Client: What chemical problem does this site pose for a binder?

Consultant: It mixes charged and polar side chains with hydrophobic ones, across a helical face and a neighbouring strand. A binder has to cover the greasy parts without burying charges or hydrogen-bonding groups unpartnered. The target is a predicted SnoaL-like aldol condensation-catalyzing enzyme from Actinomadura madurae, possibly one domain of it.

Client: The target sequence is: MSAEIKNFVQRALAELIQTGDVDAFGKYLSDDFVHRRPDSTRNRVEWLAALRYALGPLAGMRVEILHVLADGDRVVMHSRRGLPGGPEIVVVDVLRVQDGLVAEVWEIIEPVAQAAAHLEWWETAGR

The starting design, a 78-residue minibinder, is: MKKLTKKEKKELKKLAKKAAFIIVDYANENDDYEFLNAFMKGITENGLPSDEVYEKAVEKYGDKELKKLVKAIKKILK

Folding the sequences together gives this model.
Amino acid sequence: MSAEIKNFVQRALAELIQTGDVDAFGKYLSDDFVHRRPDSTRNRVEWLAALRYALGPLAGMRVEILHVLADGDRVVMHSRRGLPGGPEIVVVDVLRVQDGLVAEVWEIIEPVAQAAAHLEWWETAGR
Amino acid sequence: MKKLTKKEKKELKKLAKKAAFIIVDYANENDDYEFLNAFMKGITENGLPSDEVYEKAVEKYGDKELKKLVKAIKKILK
């Protein structure tokens, strides 16, 4: 179960990267798919459109996978990415797999250069 | 790399996808992130992993289907 859904997610990603075929990638997503960030939510149509737009500009993005974990119906992908001409980021994606399709993704992106900016109050408090 | 016919390009894509699925399954099941990253870098930059990555995957995992796929891919690109 856990290994199976990890493999499913990684296969979908590898096919997208290898082919650039967003329509084929859409077949891995449920009809009611949602993509969530702390400040935004996109449905399946909106997310696939954003992905199609992004594939060109993100050509050559470096990705270092740090962990791929699964528990129950969820997969966690933890990665470090180098954007072309842009910042280094750490990304956590929590994917929910339902009925053999990805139904939901929560995505957290932290720019490495700004990682400490949000923690000043609590790190100072613990000194 | 030689110029490929439309039929050869279609077959290469099919074989490469099957090989990719086997490779990512093994790397993921073994938490072999270093090898997974090497594979992903190759397909990101070139559409295919290098010959070295394919050969290492065959040696590392010992999978007979993967060996056949890699051999067929090399024959097309020859």

How do they fit together?

Consultant: Every structure and binding effect here is computed, and none is measured. The binder's first helix lies along target K6, N7, Q10, R11 and E15. Its second helix reaches target A14, I17 and Q18 and the strand around I65. Each mutant is built on, and compared with, the working design, meaning the best so far.

Client: What happens with A16→V and F21→L, in the binder's first helix?

Consultant: A large predicted loss, so both are dropped. Originally binder F21 rests against target R11 and E15, while A16 grazes target Q18. The mutant has no reliable placement on the target, and this pair alone cannot separate the mutations.

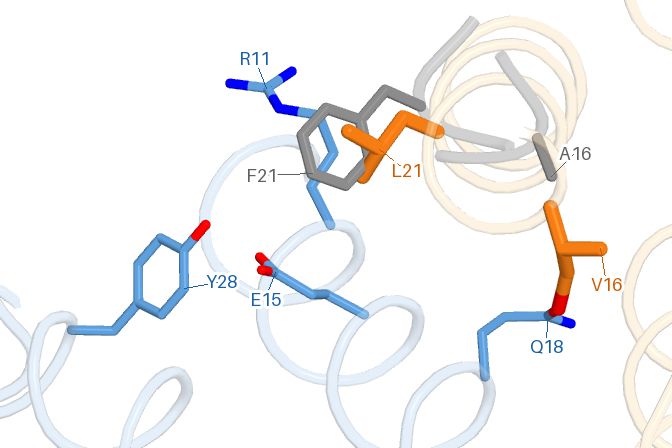
F21→L and A16→V near target R11, E15, Q18 and Y28, with old side chains gray, new ones orange and target residues blue. Each close-up shows one of several predicted models, with close polar atoms joined by dashes; a bond that most other predictions lack is treated as absent in the text.

Client: And A16→K with N28→K?

Consultant: Predicted affinity falls sharply, again without a dependable pose, and neither is kept. Binder N28 normally lies against target K6 and hydrogen-bonds to N7. Lysine there might be repelled by K6, though the lysine at 16 could also be responsible.

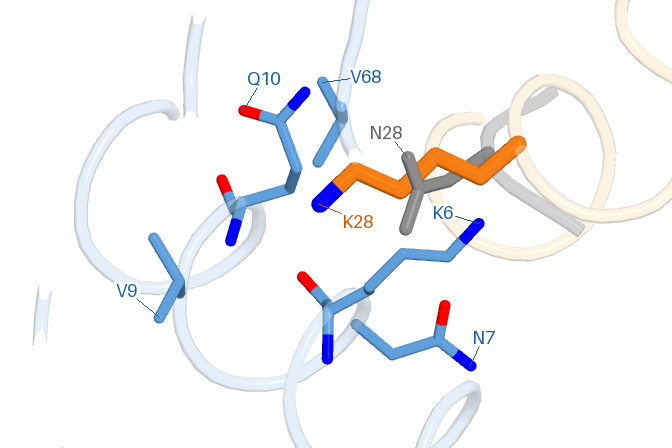
N28→K, laid onto the earlier design's pose, near target K6, N7, V9, Q10 and V68.

Client: What about K17→I, in the same helix?

Consultant: That is a predicted gain, and it becomes the working design. Binder K17 forms a salt bridge with target E15; isoleucine gives that up but packs against both E15 and T19. Exposed salt bridges compete with water, so covering the carbon atoms of these side chains may be worth more.

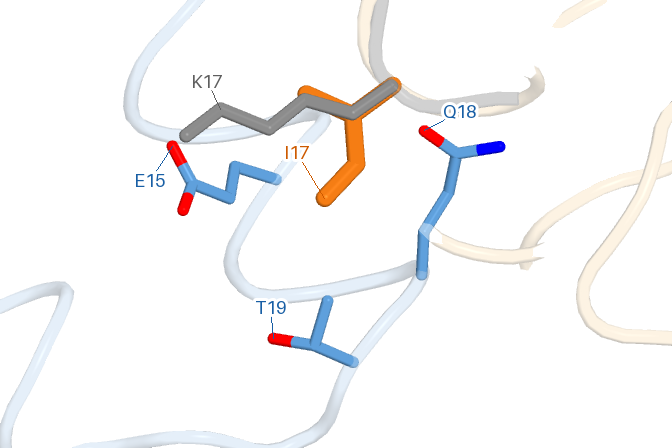
K17→I beside target E15, Q18 and T19.

Client: How does A20→L do, a turn further along?

Consultant: Predicted affinity is essentially unchanged, so alanine stays. It only brushes target Q18, whereas leucine rests on A14 and Q18. However, binder E29 loses its hydrogen bond to target N7, and binder D31 its salt bridge to target K6. The added packing may be offset by such shifts.

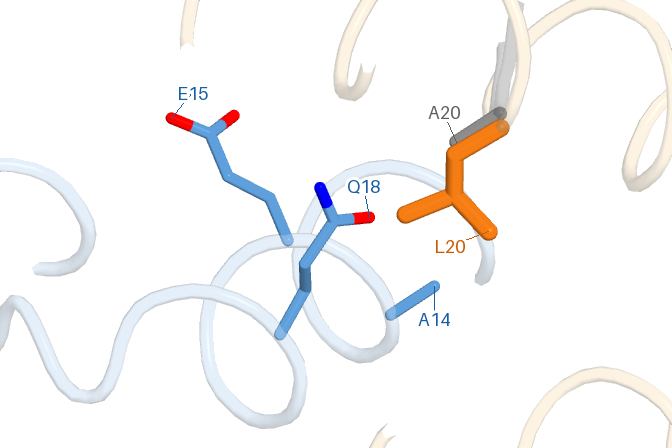
A20→L beside target A14, E15 and Q18.

Client: Take K13→T together with V24→Y.

Consultant: The predicted loss is large, and both are discarded. In the working design, binder K13 touches target T19 and V24 sits against target Q10 and R11. Tyrosine may be too bulky for that spot, but with no trustworthy pose and a second mutation, that is conjecture.

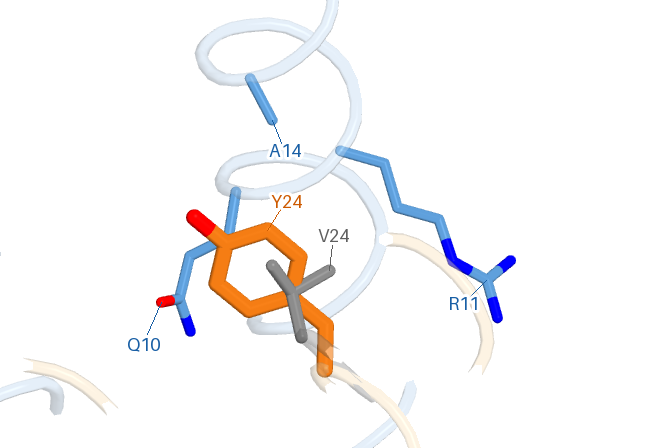
V24→Y beside target Q10, R11 and A14.

Client: And K13→H with I43→F, one in each helix?

Consultant: Predicted affinity drops steeply, so neither carries forward. Binder I43 nestles against target A14, I17 and Q18, and the mutant finds no convincing arrangement. A rigid ring might fit that patch poorly, although this mutant also replaces binder K13.

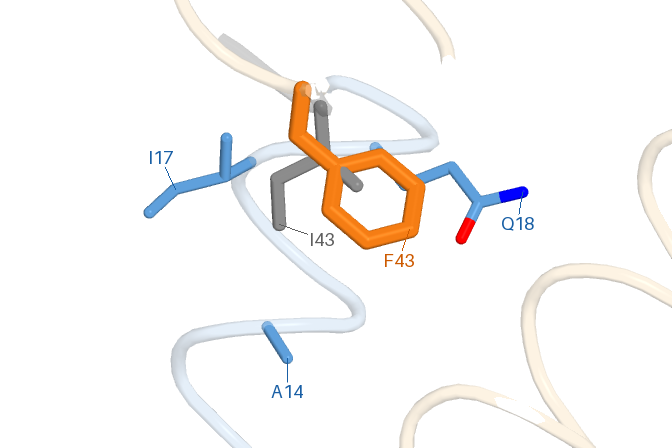
I43→F beside target A14, I17 and Q18.

Client: What do E11→K and Y33→V give?

Consultant: Predicted affinity rises, and both enter the working design. Binder Y33, in the second helix, lies on target L66, H67 and V68 and hydrogen-bonds to the V68 backbone; valine instead touches I65. Position 11 has no stable contact with either charge. A smaller residue might seat the helix better, or the charge reversal might act indirectly, but neither can be credited alone.

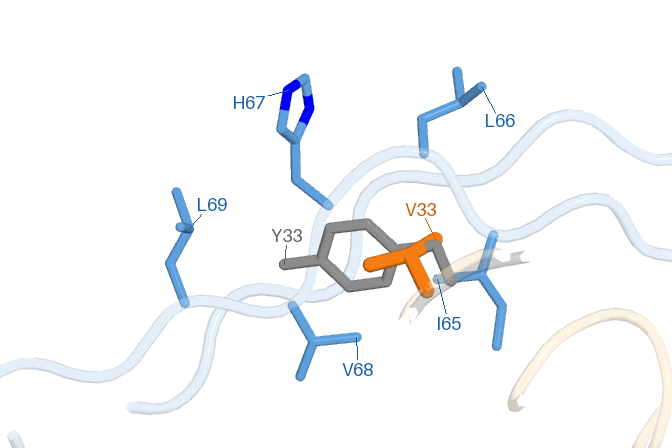
Y33→V beside target I65, L66, H67, V68 and L69.

Client: How about A20→Y plus D25→L, in the first helix?

Consultant: They bring a large predicted loss and are set aside. Binder D25 has a salt bridge with target R11, which leucine trades for packing on A3, E4 and N7. Tyrosine at 20 holds no lasting contact, and binder K13, I17 and F21 lose contacts with target T19 or E15. The helix seems to shift, possibly because the charge pair is gone.

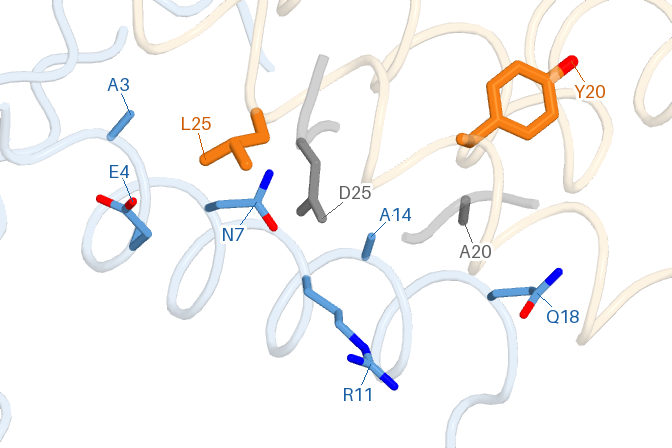
D25→L and A20→Y near target A3, E4, N7, R11, A14 and Q18.

Client: N28→Q adds just one methylene. What does it do?

Consultant: Predicted affinity falls, so asparagine remains. Binder N28 rests on target K6 and hydrogen-bonds to its backbone. Glutamine touches target V68 instead, and binder D31 loses its salt bridge to K6. The amide probably needs the shorter reach to meet its partner.

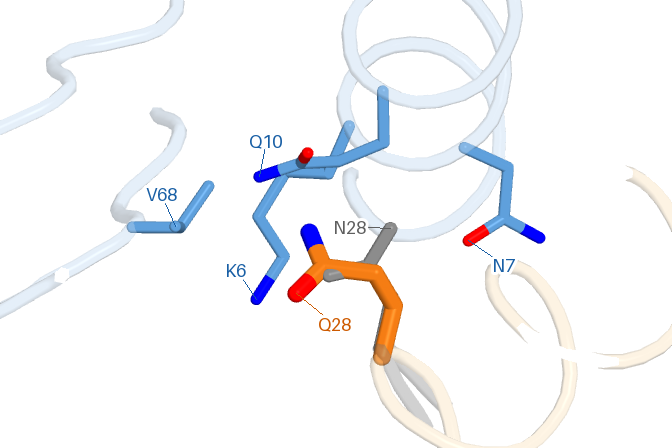
N28→Q near target K6, N7, Q10 and V68.

Client: What comes of A16→S with L36→M?

Consultant: A predicted gain, and the working design takes both. Serine skims target Q18 just as alanine does, while methionine only grazes target Q10 and I65, where leucine packs against I65. Those contacts do not explain the gain. Elsewhere, binder K13 acquires a salt bridge with target D21 and binder M40 settles onto target I17, suggesting a subtle repositioning.

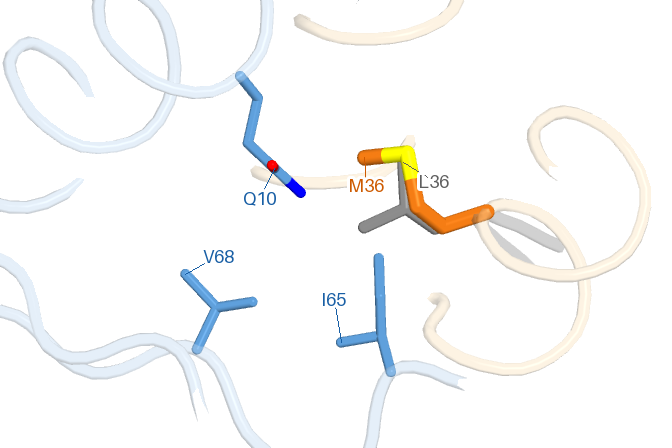
L36→M near target Q10, I65 and V68.

Client: Suppose M36→L restores the leucine while S16 stays?

Consultant: Predicted affinity holds about level, and methionine is retained. Leucine regains the packing on target I65, while binder N28 loses a hydrogen bond to target N7. Since either residue serves at 36, the preceding gain probably owes more to S16.

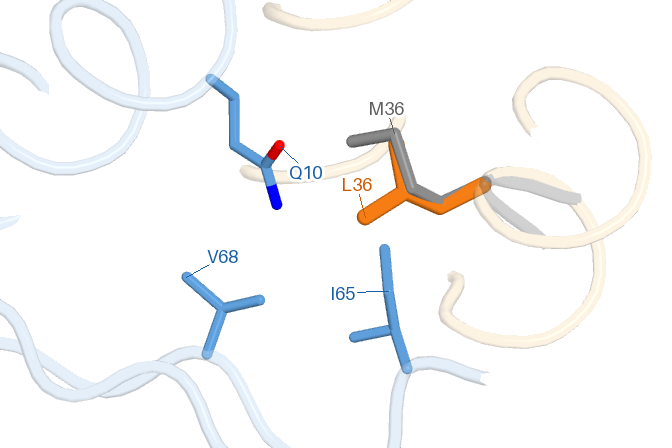
M36→L near target Q10, I65 and V68.

Client: What about two aromatics, D25→F and T44→Y?

Consultant: The result is a large predicted loss, so both are left out. Phenylalanine hardly reaches target N7 and cannot make the R11 salt bridge. In the second helix, binder T44 touches target I17 and hydrogen-bonds to the M61 backbone; tyrosine spreads over I17, V63 and I65 but loses that bond. Either missing polar link could outweigh the broader packing.

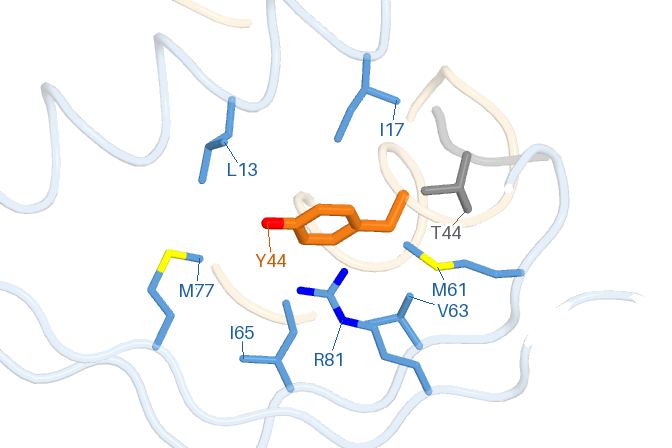
T44→Y near target L13, I17, M61, V63, I65, M77 and R81.

Client: And F21→L on its own?

Consultant: Predicted affinity plunges, and phenylalanine stays. Its ring lies against target R11 and E15, whereas the leucine mutant has no credible pose. A flat aromatic face probably covers these long side chains in a way leucine cannot. This mutation could also account for the earlier loss alongside A16→V, leaving valine's effect unknown.

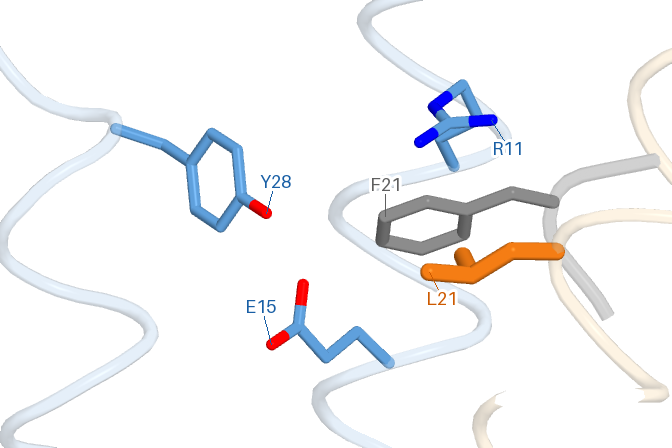
F21→L near target R11, E15 and Y28.

Client: How does M36→K fare, in the second helix?

Consultant: It is a predicted loss and is not adopted. Lysine packs on target I65, which methionine only brushes, but binder D31 loses its salt bridge to target K6. With leucine and methionine performing alike, the likely drawback is a charge beside a hydrophobic patch.

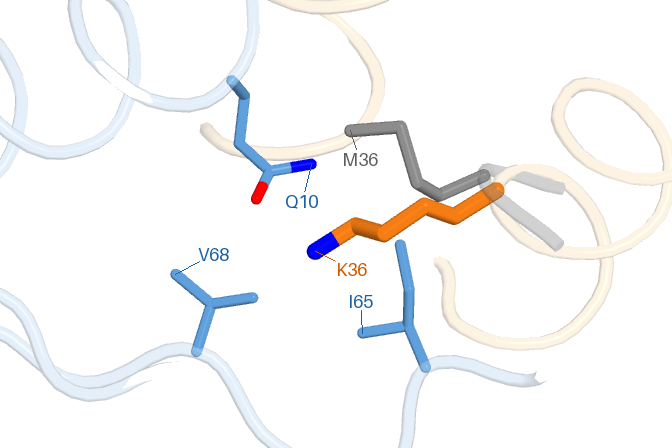
M36→K near target Q10, I65 and V68.

Client: And its neighbour, N37→E?

Consultant: Predicted affinity falls a long way, so N37 is kept. Asparagine lies against target E64 and I65 and hydrogen-bonds to the I65 backbone. Glutamate still touches I65 but loses the bond and brings its negative charge close to E64, both plausible costs. Binder M40 and T44 also slip off target I17.

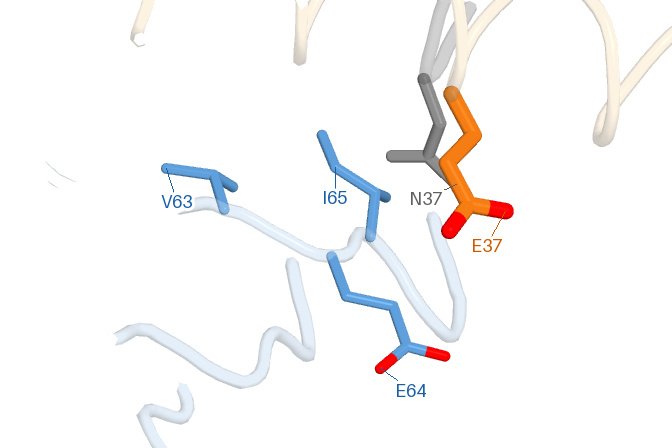
N37→E beside target V63, E64 and I65.

Client: What happens with K13→Y and D25→S?

Consultant: A large predicted loss, and neither is taken up. Binder K13 packs on target T19 and pairs with D21, whereas tyrosine merely skims Q18. Serine at 25 hydrogen-bonds to target R11 but cannot form a salt bridge. Losing both charge pairs is a plausible cause, with their shares unresolved.

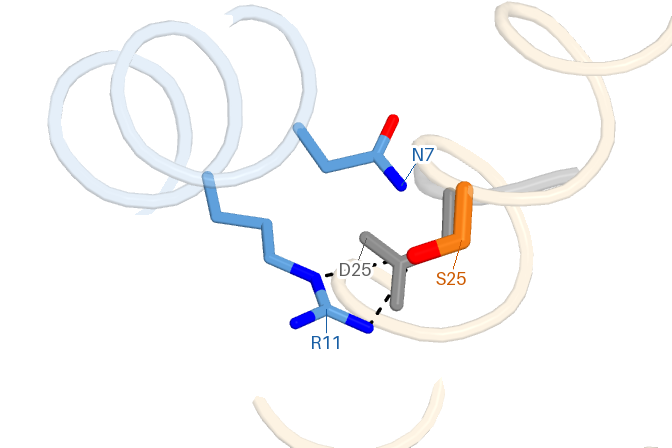
D25→S beside target N7 and R11.

Client: Which design comes out best overall?

Consultant: The one carrying E11→K, A16→S, K17→I, Y33→V and L36→M. It shows a large predicted gain over the start, with a confidently modelled interface.

Its sequence is: MKKLTKKEKKKLKKLSIKAAFIIVDYANENDDVEFMNAFMKGITENGLPSDEVYEKAVEKYGDKELKKLVKAIKKILK

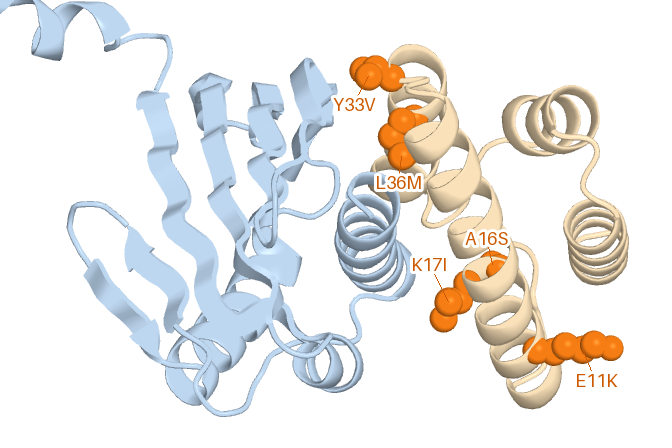
The final complex, with the target pale blue, the binder pale orange and side chains differing from the start as orange spheres.

Client: So what does this target want from a binder?

Consultant: On the binder's first helix, the predictions favor an aromatic ring at 21 against target R11 and E15, isoleucine at 17 over target E15 and T19, and a short amide at 28 by target K6 and N7. They also favor keeping binder K13 and D25 opposite target D21 and R11, though those positions change only in double mutants. Serine at 16 probably helps indirectly.

On the second helix, they favor asparagine at 37 bonding to the target's I65 backbone and an uncharged, hydrophobic side chain at 36. Binder F39, M40, I43 and T44 cover the patch around target A14 and I17, with T44 also bonding to the target's M61 backbone.

They argue against leucine at 21, a longer side chain at 28, lysine at 36 and negative charge beside target E64. Bulky aromatics at 20, 24, 25, 43 or 44 also warrant caution, although each appears only alongside another mutation.